Fitting an antibody to the helical face of a salmonid CARD domain

A surface that mixes charge with grease poses an awkward chemical problem. Its nonpolar side chains are easy to bury, but covering the charged ones beside them strips away water, which is costly unless a polar partner is waiting. The target here, a CARD domain-containing protein from Salmonidae, presented such a surface, with aspartates, arginine and lysine set among hydrophobic residues on its helices.

The target sequence was: LPGCSRELTDFKKYKHFVDHHRTALIDRVSQVEPLLDRLLERGIIIQNAYSEVRANRTNQKKMRELFDGPLKACGPKGKDIFLDILMDLEPFLISDLKGE

The starting antibody Fv was: VH: QVQLQESGPGLVKPSQTLSLTCTVSAYSIKIFYRWNWIRQHPGKGLEWIGYISTGGYINYNPSLKSRVTISRDTSKNQFSLKLSSVTAADTAVYYCARLDNPFVFESWGQGTTLTVSS VL: DIQMTQSPSSLSASVGDRVTITCRASQNKQIVLAWYQQKPGKVPKPLIYSIKKLQSGVPSRFSGSGSGTDFTLTISSLQPEDVATYFCHQYNPQTNTFGAGTKLELK

The predicted pose of the binder on its target:
């Protein structure tokens, strides 16, 4: 038992990529309205959430409300789709964040 | 570690439809990542065919879009390629591959050779 | 959409040589670019991602550089195990495009 894999003890501590990089995504995502459009289209957020997030004045406030509201509620599958959309809209940002 | 394995007929006659299946193990295809088909023509480079991703979203190489269908069977943890109206130009090694973040194909199947011949 | 022109198509070099392989994009757009190594009978293996970042486990003699339309893979001191074909790969939200490859051989 003492020789049981140390690798197994490390696997369960990882956050979802978008939660790990929350601050950078809030600060750096520029295409927030296209992101909201895609999230609505893919059924990740509903019309009320879409309208409420869009009503914020700055991209940073929109992203913060998105993270604290509908993205928090959607679980791992929703966060996977959120990341899939960001790979199309913000490929350099997502590429930069790998390995951090 | 994710493992991918292609299966299919090896030989197809012109004008027929090629059908290939990629079986994925050690990772669910319903979870994140894009699940791709890529082919390599004899003595030439690689050509991306298309992917299916989380939630079943699909994207195709525009040059092949009119002939390509990608689908998945989540109960068998498989995704599949159909390429219609094949010609000799479709002879290639066909790979399935997972596109990892940050945009590299890190996990590949071993490839399956498809020959289009009379 | 974006084509990648890779040069040279083949190359012979000696152990210890500095080797440079280039890819040129057909359009001046922001490109997420990777480099792959493929040994005979094997599947492609990523070497470089995001133009210049080294994949885990790849020797430090490999490096990537470039911007705009011109991108370079460099092997600072060629080793015998580096005999392979090398491909660049660009990601654009609409497509993935590969260069035609550079076959690297020992003299």

All structures and binding changes described here came from calculation, and none was checked by experiment. Antibody residues are marked HC for heavy chain or LC for light chain and numbered sequentially along each chain, and unmarked residues belong to the target. In each round, a script made one substitution in the current lead, initially the starting Fv. Only substitutions that produced a new lead were kept.

The first round changed LC isoleucine 31 to proline, at a CDR-L1 position that only grazed Phe92. Predicted binding was much weaker, and the variant had no reliable pose. So slight a contact hardly explained the loss. Proline may instead have distorted the loop that held LC Gln30 and LC Val32 against the target.

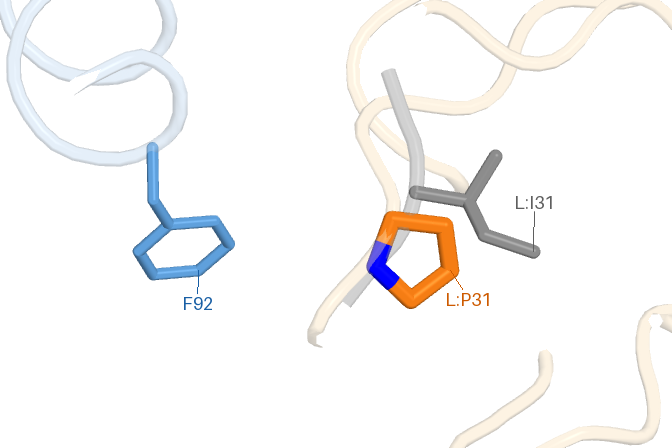
LC isoleucine 31 to proline near target Phe92, with the old side chain in gray, the new one in orange and target residues in blue. In every panel, a dashed line is a polar contact in that particular model; the text counts only contacts that most of the models share.

Round two took HC threonine 54 to lysine in CDR-H2. The threonine packed against Ile81, and its backbone hydrogen-bonded to Arg42. The calculation disfavored the substitution and could not place the antibody with confidence. A long, positively charged side chain may have been a poor neighbor for Arg42.

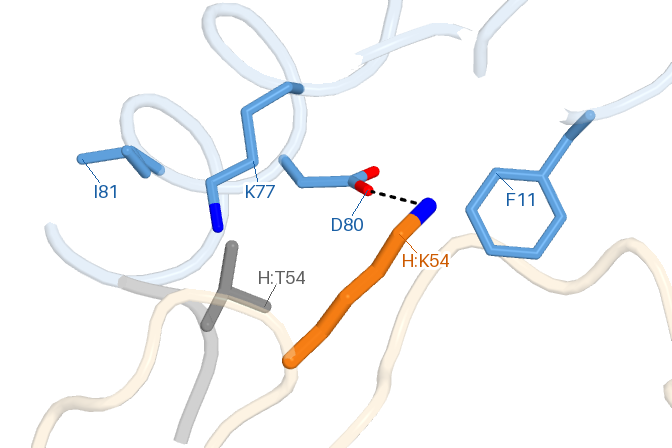
HC threonine 54 to lysine, with target Phe11, Lys77, Asp80 and Ile81.

Next came LC tyrosine 91 to valine in CDR-L3. The tyrosine lay against Pro91 and hydrogen-bonded to Asp88 and the backbone of Met87. This variant was strongly disfavored by the calculation, and no dependable pose emerged. Valine, short and branched with no polar group, probably left that polar part of the target unsatisfied.

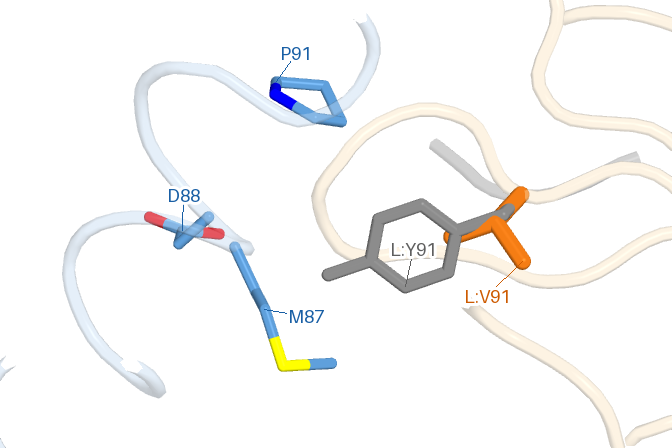
LC tyrosine 91 to valine, with target Met87, Asp88 and Pro91.

In the same loop, round four changed LC proline 93 to methionine, where the proline rested on Asp88. Predicted binding fell sharply, leaving no trustworthy structure to inspect. The compact proline ring may have fixed the loop in a shape that a long, flexible residue could not maintain.

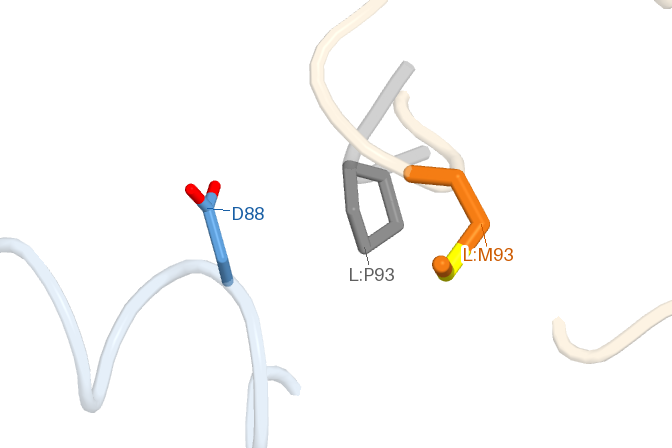
LC proline 93 to methionine beside target Asp88.

HC tyrosine 51 to histidine followed, at a CDR-H2 position that just brushed Asp88. Binding was predicted to be weaker. The histidine made no consistent target contact, HC Thr54 came off Ile81, and LC Tyr91 lost its hydrogen bond to Asp88. The tyrosine seemed to matter mainly as a support for other residues.

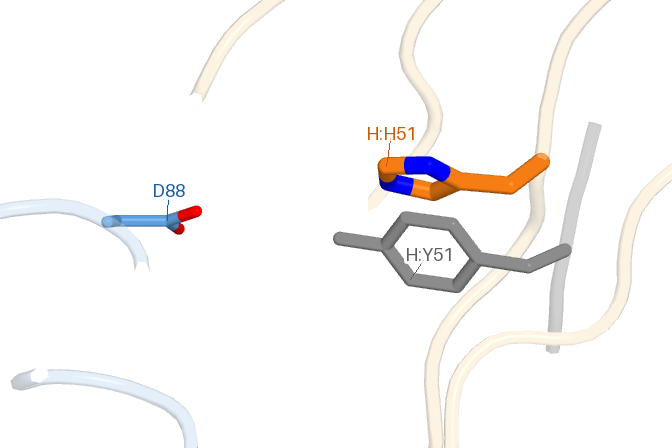
HC tyrosine 51 to histidine near target Asp88.

Round six changed HC serine 53 to lysine, replacing a CDR-H2 residue that hydrogen-bonded to Asp84. Predicted binding was essentially unchanged. The lysine formed salt bridges with Asp84 and Asp88 but also came close to the like charge of Arg42. Elsewhere, LC Ser50 and LC Lys53 gained contacts with Ser95 and Lys98, respectively, while LC Val32 left Phe92. The gains and costs plausibly cancelled.

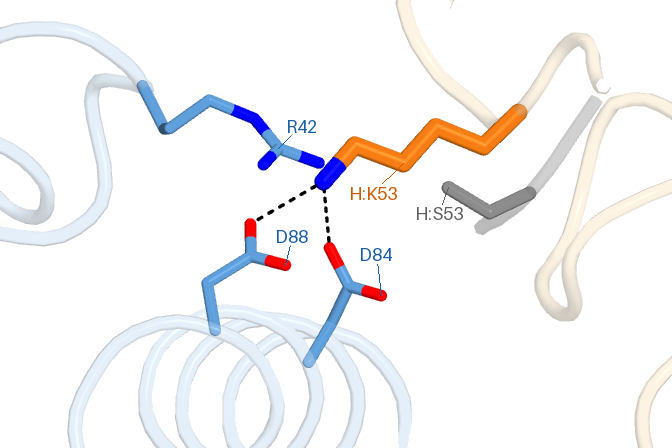
HC serine 53 to lysine, with target Arg42, Asp84 and Asp88.

In CDR-H3, round seven took HC asparagine 101 to isoleucine. The asparagine had met the target through a backbone hydrogen bond to Lys98. The calculation favored this variant, and it became the current lead. Isoleucine packed against Leu83, Met87, Ile94 and Lys98, so the gain probably came from covering a hydrophobic patch that the polar asparagine had left unused.

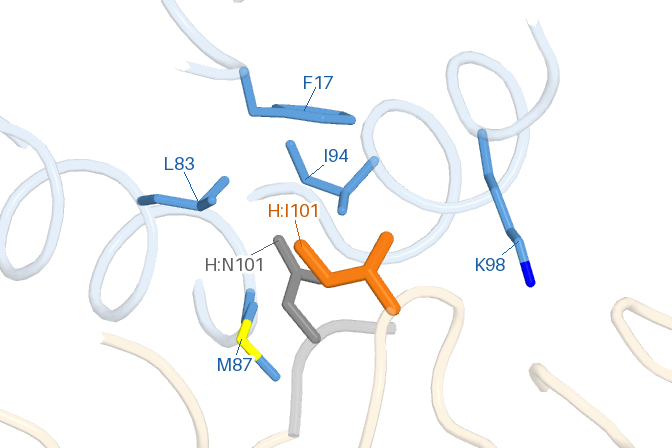
HC asparagine 101 to isoleucine, with target Phe17, Leu83, Met87, Ile94 and Lys98.

Round eight tried LC tyrosine 91 to asparagine. In the current lead, the tyrosine packed on Met87 and Pro91 and still hydrogen-bonded to Asp88 and the Met87 backbone. The calculation found little difference. Asparagine held no lasting contact, but LC Gln94 picked up a hydrogen bond to Asp88 and LC Gln30 reached Pro91, while HC Ile101 and HC Phe103 lost some packing. Neighbors apparently could cover for the tyrosine here. The contrast with valine might have reflected asparagine's polarity or the newly present HC Ile101.

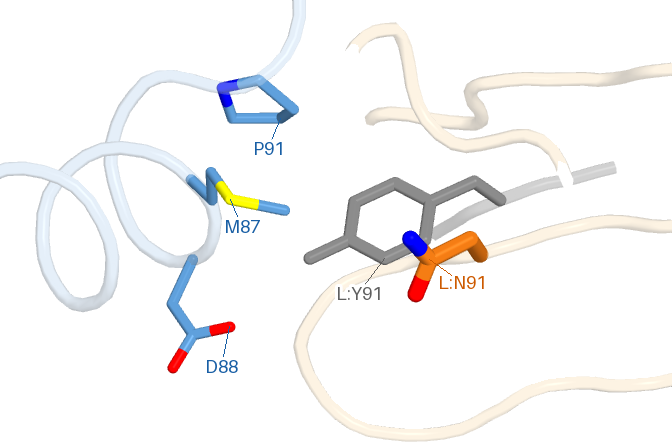
LC tyrosine 91 to asparagine, with target Met87, Asp88 and Pro91.

HC threonine 54 to phenylalanine came next, again replacing the residue that touched Arg42 and Ile81. Predicted binding stayed about level. The antibody adopted a different pose, however, with the ring against Asp80, Leu83 and Met87. New hydrophobic packing may have offset the loss of the old arrangement, so this was no evidence that a ring fitted the original site.

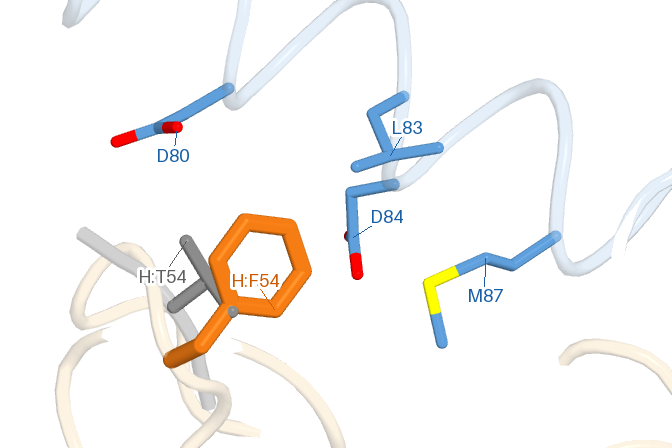
HC threonine 54 to phenylalanine, with the old binder overlaid on the new pose and target Asp80, Leu83, Asp84 and Met87 shown.

Round ten changed HC serine 53 to leucine, at the hydrogen bond to Asp84. The result was much weaker predicted binding. Leucine pressed against Asp80 and Asp84, the pose shifted, HC Phe32 left Asp84, and HC Thr54 lost both Arg42 and Ile81. Serine and lysine could each offer the carboxylate a polar partner, whereas leucine probably covered it without compensation.

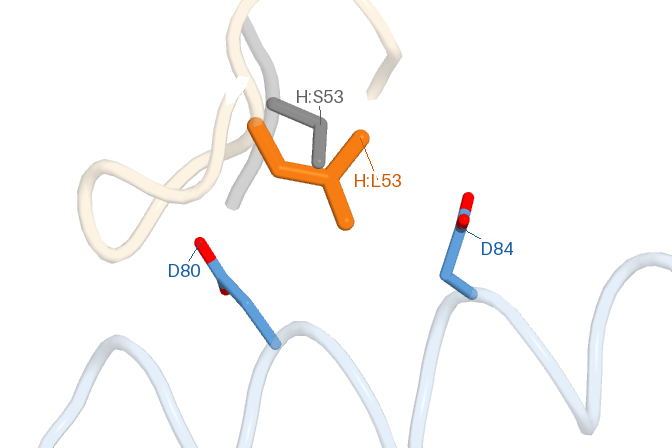
HC serine 53 to leucine, with the old binder overlaid on the new pose and target Asp80 and Asp84 shown.

HC leucine 99 to asparagine then altered a CDR-H3 residue at the very edge of contact with Met87. The calculation disfavored it. Asparagine found no stable partner on the target, and the pose moved, bringing HC Ile101 onto Phe17. The contacts offered little explanation, though leucine may have helped support the loop.

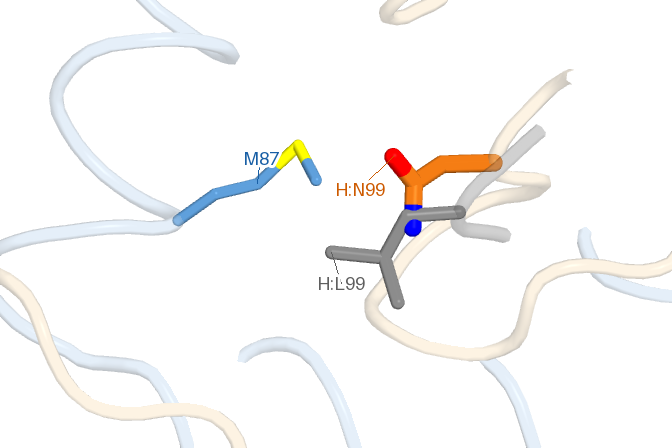
HC leucine 99 to asparagine near target Met87.

Round twelve changed HC arginine 34 to isoleucine in CDR-H1. The arginine formed salt bridges with Asp84 and Asp88, hydrogen-bonded to the Asp84 backbone and packed on Met87. Predicted binding dropped steeply, and no convincing pose remained. Isoleucine had neither the reach nor the charge to pair with the aspartates, which likely removed a central anchor.

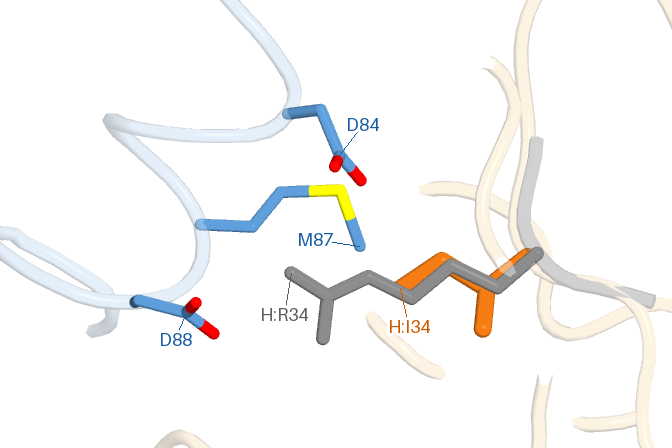
HC arginine 34 to isoleucine, with the variant overlaid on the earlier design's pose and target Asp84, Met87 and Asp88 shown.

The next substitution was LC proline 93 to tyrosine, where the proline now contacted both Asp88 and Pro91. It was heavily disfavored by the calculation, with the pose left uncertain. As with methionine, a larger residue may have crowded the target or relaxed a loop shape that depended on proline.

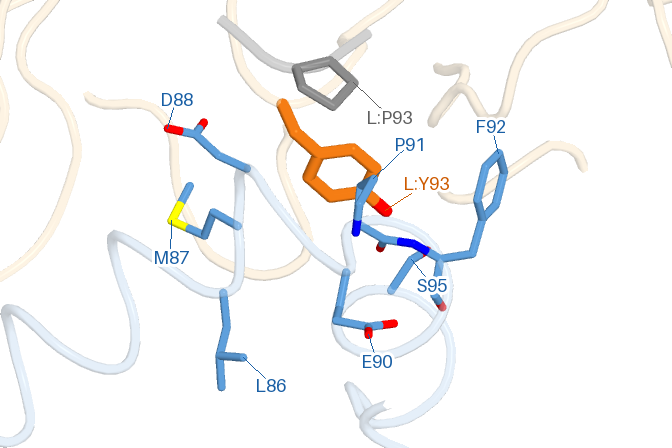
LC proline 93 to tyrosine, with the variant overlaid on the earlier design's pose and target residues including Met87, Asp88, Pro91 and Phe92 shown.

Round fourteen took HC phenylalanine 32 to proline. This CDR-H1 ring spread across Asp80, Leu83, Asp84 and Met87. Binding was predicted to be far weaker. Proline reached only Leu83, and in the shifted pose HC Thr54 lost its contacts and HC Pro102 left Lys98. Gains at Phe17 and Ser95 evidently did not compensate. Both the missing aromatic surface and a constrained backbone could have contributed.

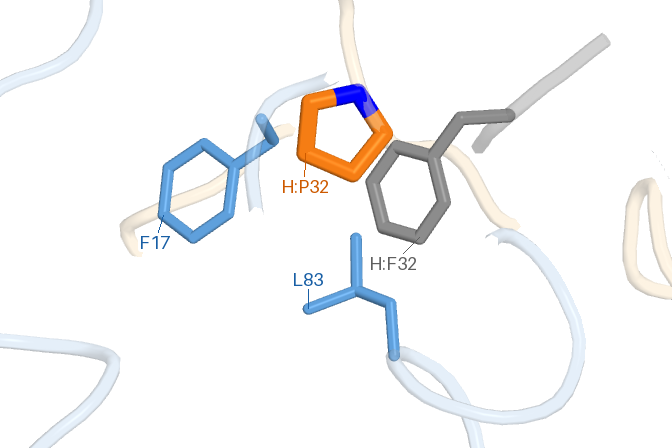
HC phenylalanine 32 to proline, with the old binder overlaid on the new pose and target Phe17 and Leu83 shown.

HC threonine 54 to arginine revisited the position beside Arg42 and Ile81. The calculation disfavored it by a wide margin. Arginine made a salt bridge with Asp80 and HC Ile101 reached Phe17, but the pose shifted and the threonine's contacts were gone. With lysine also disfavored and phenylalanine tolerated, positive charge looked a likelier problem than size alone.

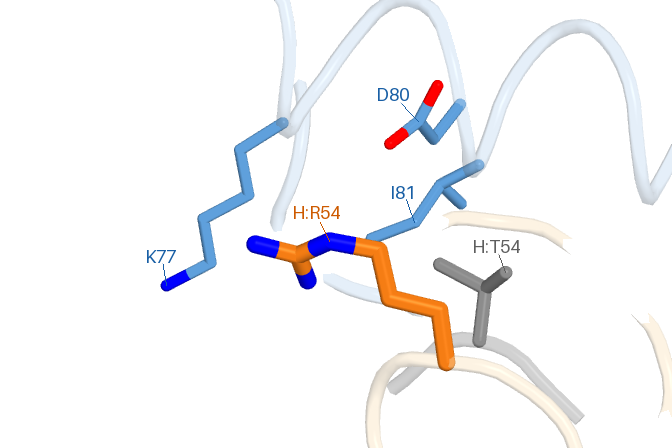
HC threonine 54 to arginine, with target Lys77, Asp80 and Ile81.

Round sixteen changed HC proline 102 to aspartate, at a CDR-H3 position that leaned on Lys98. Predicted binding was stronger, and the variant became the current lead. Aspartate kept the packing and added a salt bridge to Lys98. LC Lys53 also paired with Asp96 and HC Ile101 reached Phe17, while LC Tyr91 lost its hydrogen bond to the Met87 backbone. Charge pairing was the likelier source of the gain, since the Phe17 contact had also appeared in disfavored variants.

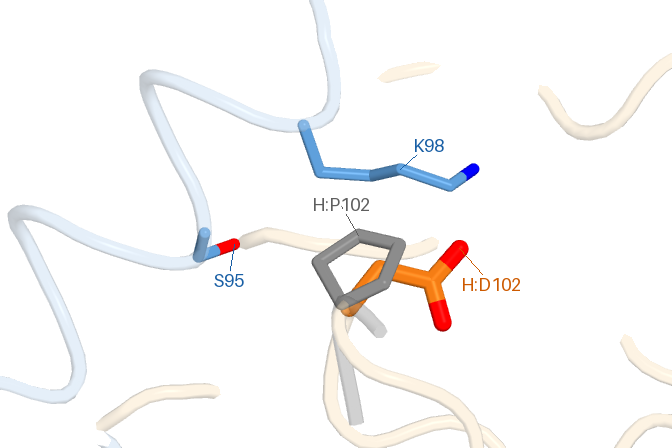
HC proline 102 to aspartate, with target Ser95 and Lys98.

Round seventeen changed HC glycine 55 to serine, where CDR-H2 skimmed Ile81. This weakened predicted binding. Serine hydrogen-bonded to Arg42 and packed on Ile81, but HC Thr54 lost its own contacts with those residues. HC Phe32 also left Asp84, while LC Lys53 gained a hydrogen bond to the Asp96 backbone. Serine appeared to displace its neighbor, perhaps because the turn needed glycine's flexibility.

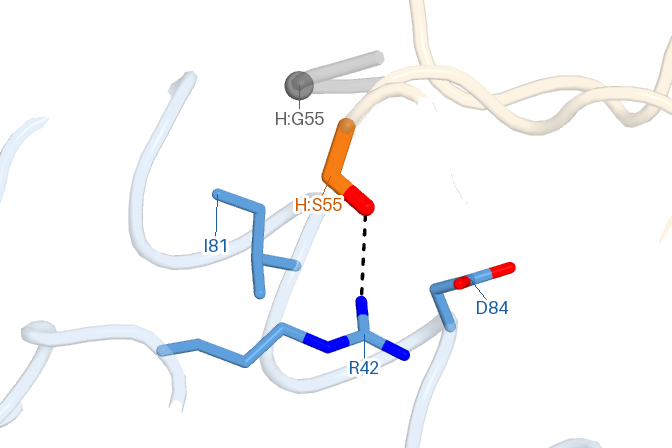
HC glycine 55 to serine, with target Arg42, Ile81 and Asp84.

The best design overall therefore carried HC asparagine 101 to isoleucine and HC proline 102 to aspartate. Its predicted binding was much stronger than that of the starting Fv, although confidence in the modelled interface was only moderate.

Its sequence was: VH: QVQLQESGPGLVKPSQTLSLTCTVSAYSIKIFYRWNWIRQHPGKGLEWIGYISTGGYINYNPSLKSRVTISRDTSKNQFSLKLSSVTAADTAVYYCARLDIDFVFESWGQGTTLTVSS VL: DIQMTQSPSSLSASVGDRVTITCRASQNKQIVLAWYQQKPGKVPKPLIYSIKKLQSGVPSRFSGSGSGTDFTLTISSLQPEDVATYFCHQYNPQTNTFGAGTKLELK

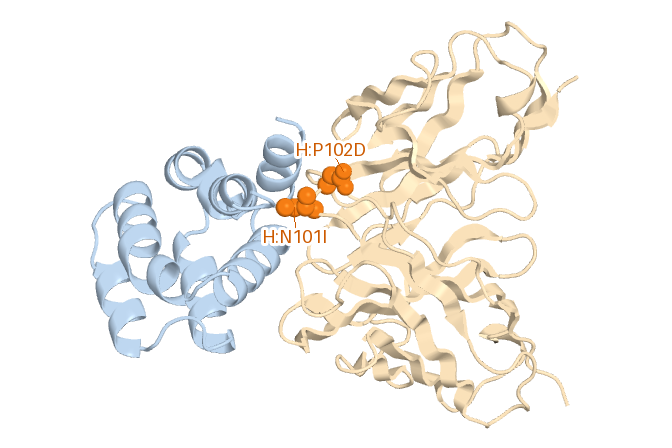
The final complex, with the target in pale blue, the binder in pale orange and the side chains that differ from the start as orange spheres.

For this target, the predictions favored polar partners for the central aspartates: HC Arg34 spanning Asp84 and Asp88, and a hydrogen-bond donor such as HC Ser53 at Asp84. The nonpolar surface suited a broad ring at HC Phe32 and a hydrophobic side chain at HC Ile101, with HC Phe103, LC Gln30 and LC Val32 extending the cover over Met87, Pro91 and Phe92. Lys98 suited an acidic partner, HC Asp102. LC Tyr91 could give way to asparagine, with neighbors taking over its contacts, but valine was disfavored.

The calculations argued against nonpolar replacements for HC Arg34 or HC Ser53, positive charge at HC position 54, and proline in place of HC Phe32 or LC Ile31. They favored keeping LC Pro93, HC Tyr51, HC Gly55 and HC Leu99, which probably shaped their loops despite modest target contact. A new salt bridge or hydrogen bond was not enough by itself, and the predicted gains came where a side chain matched the local chemistry while the surrounding contacts largely held.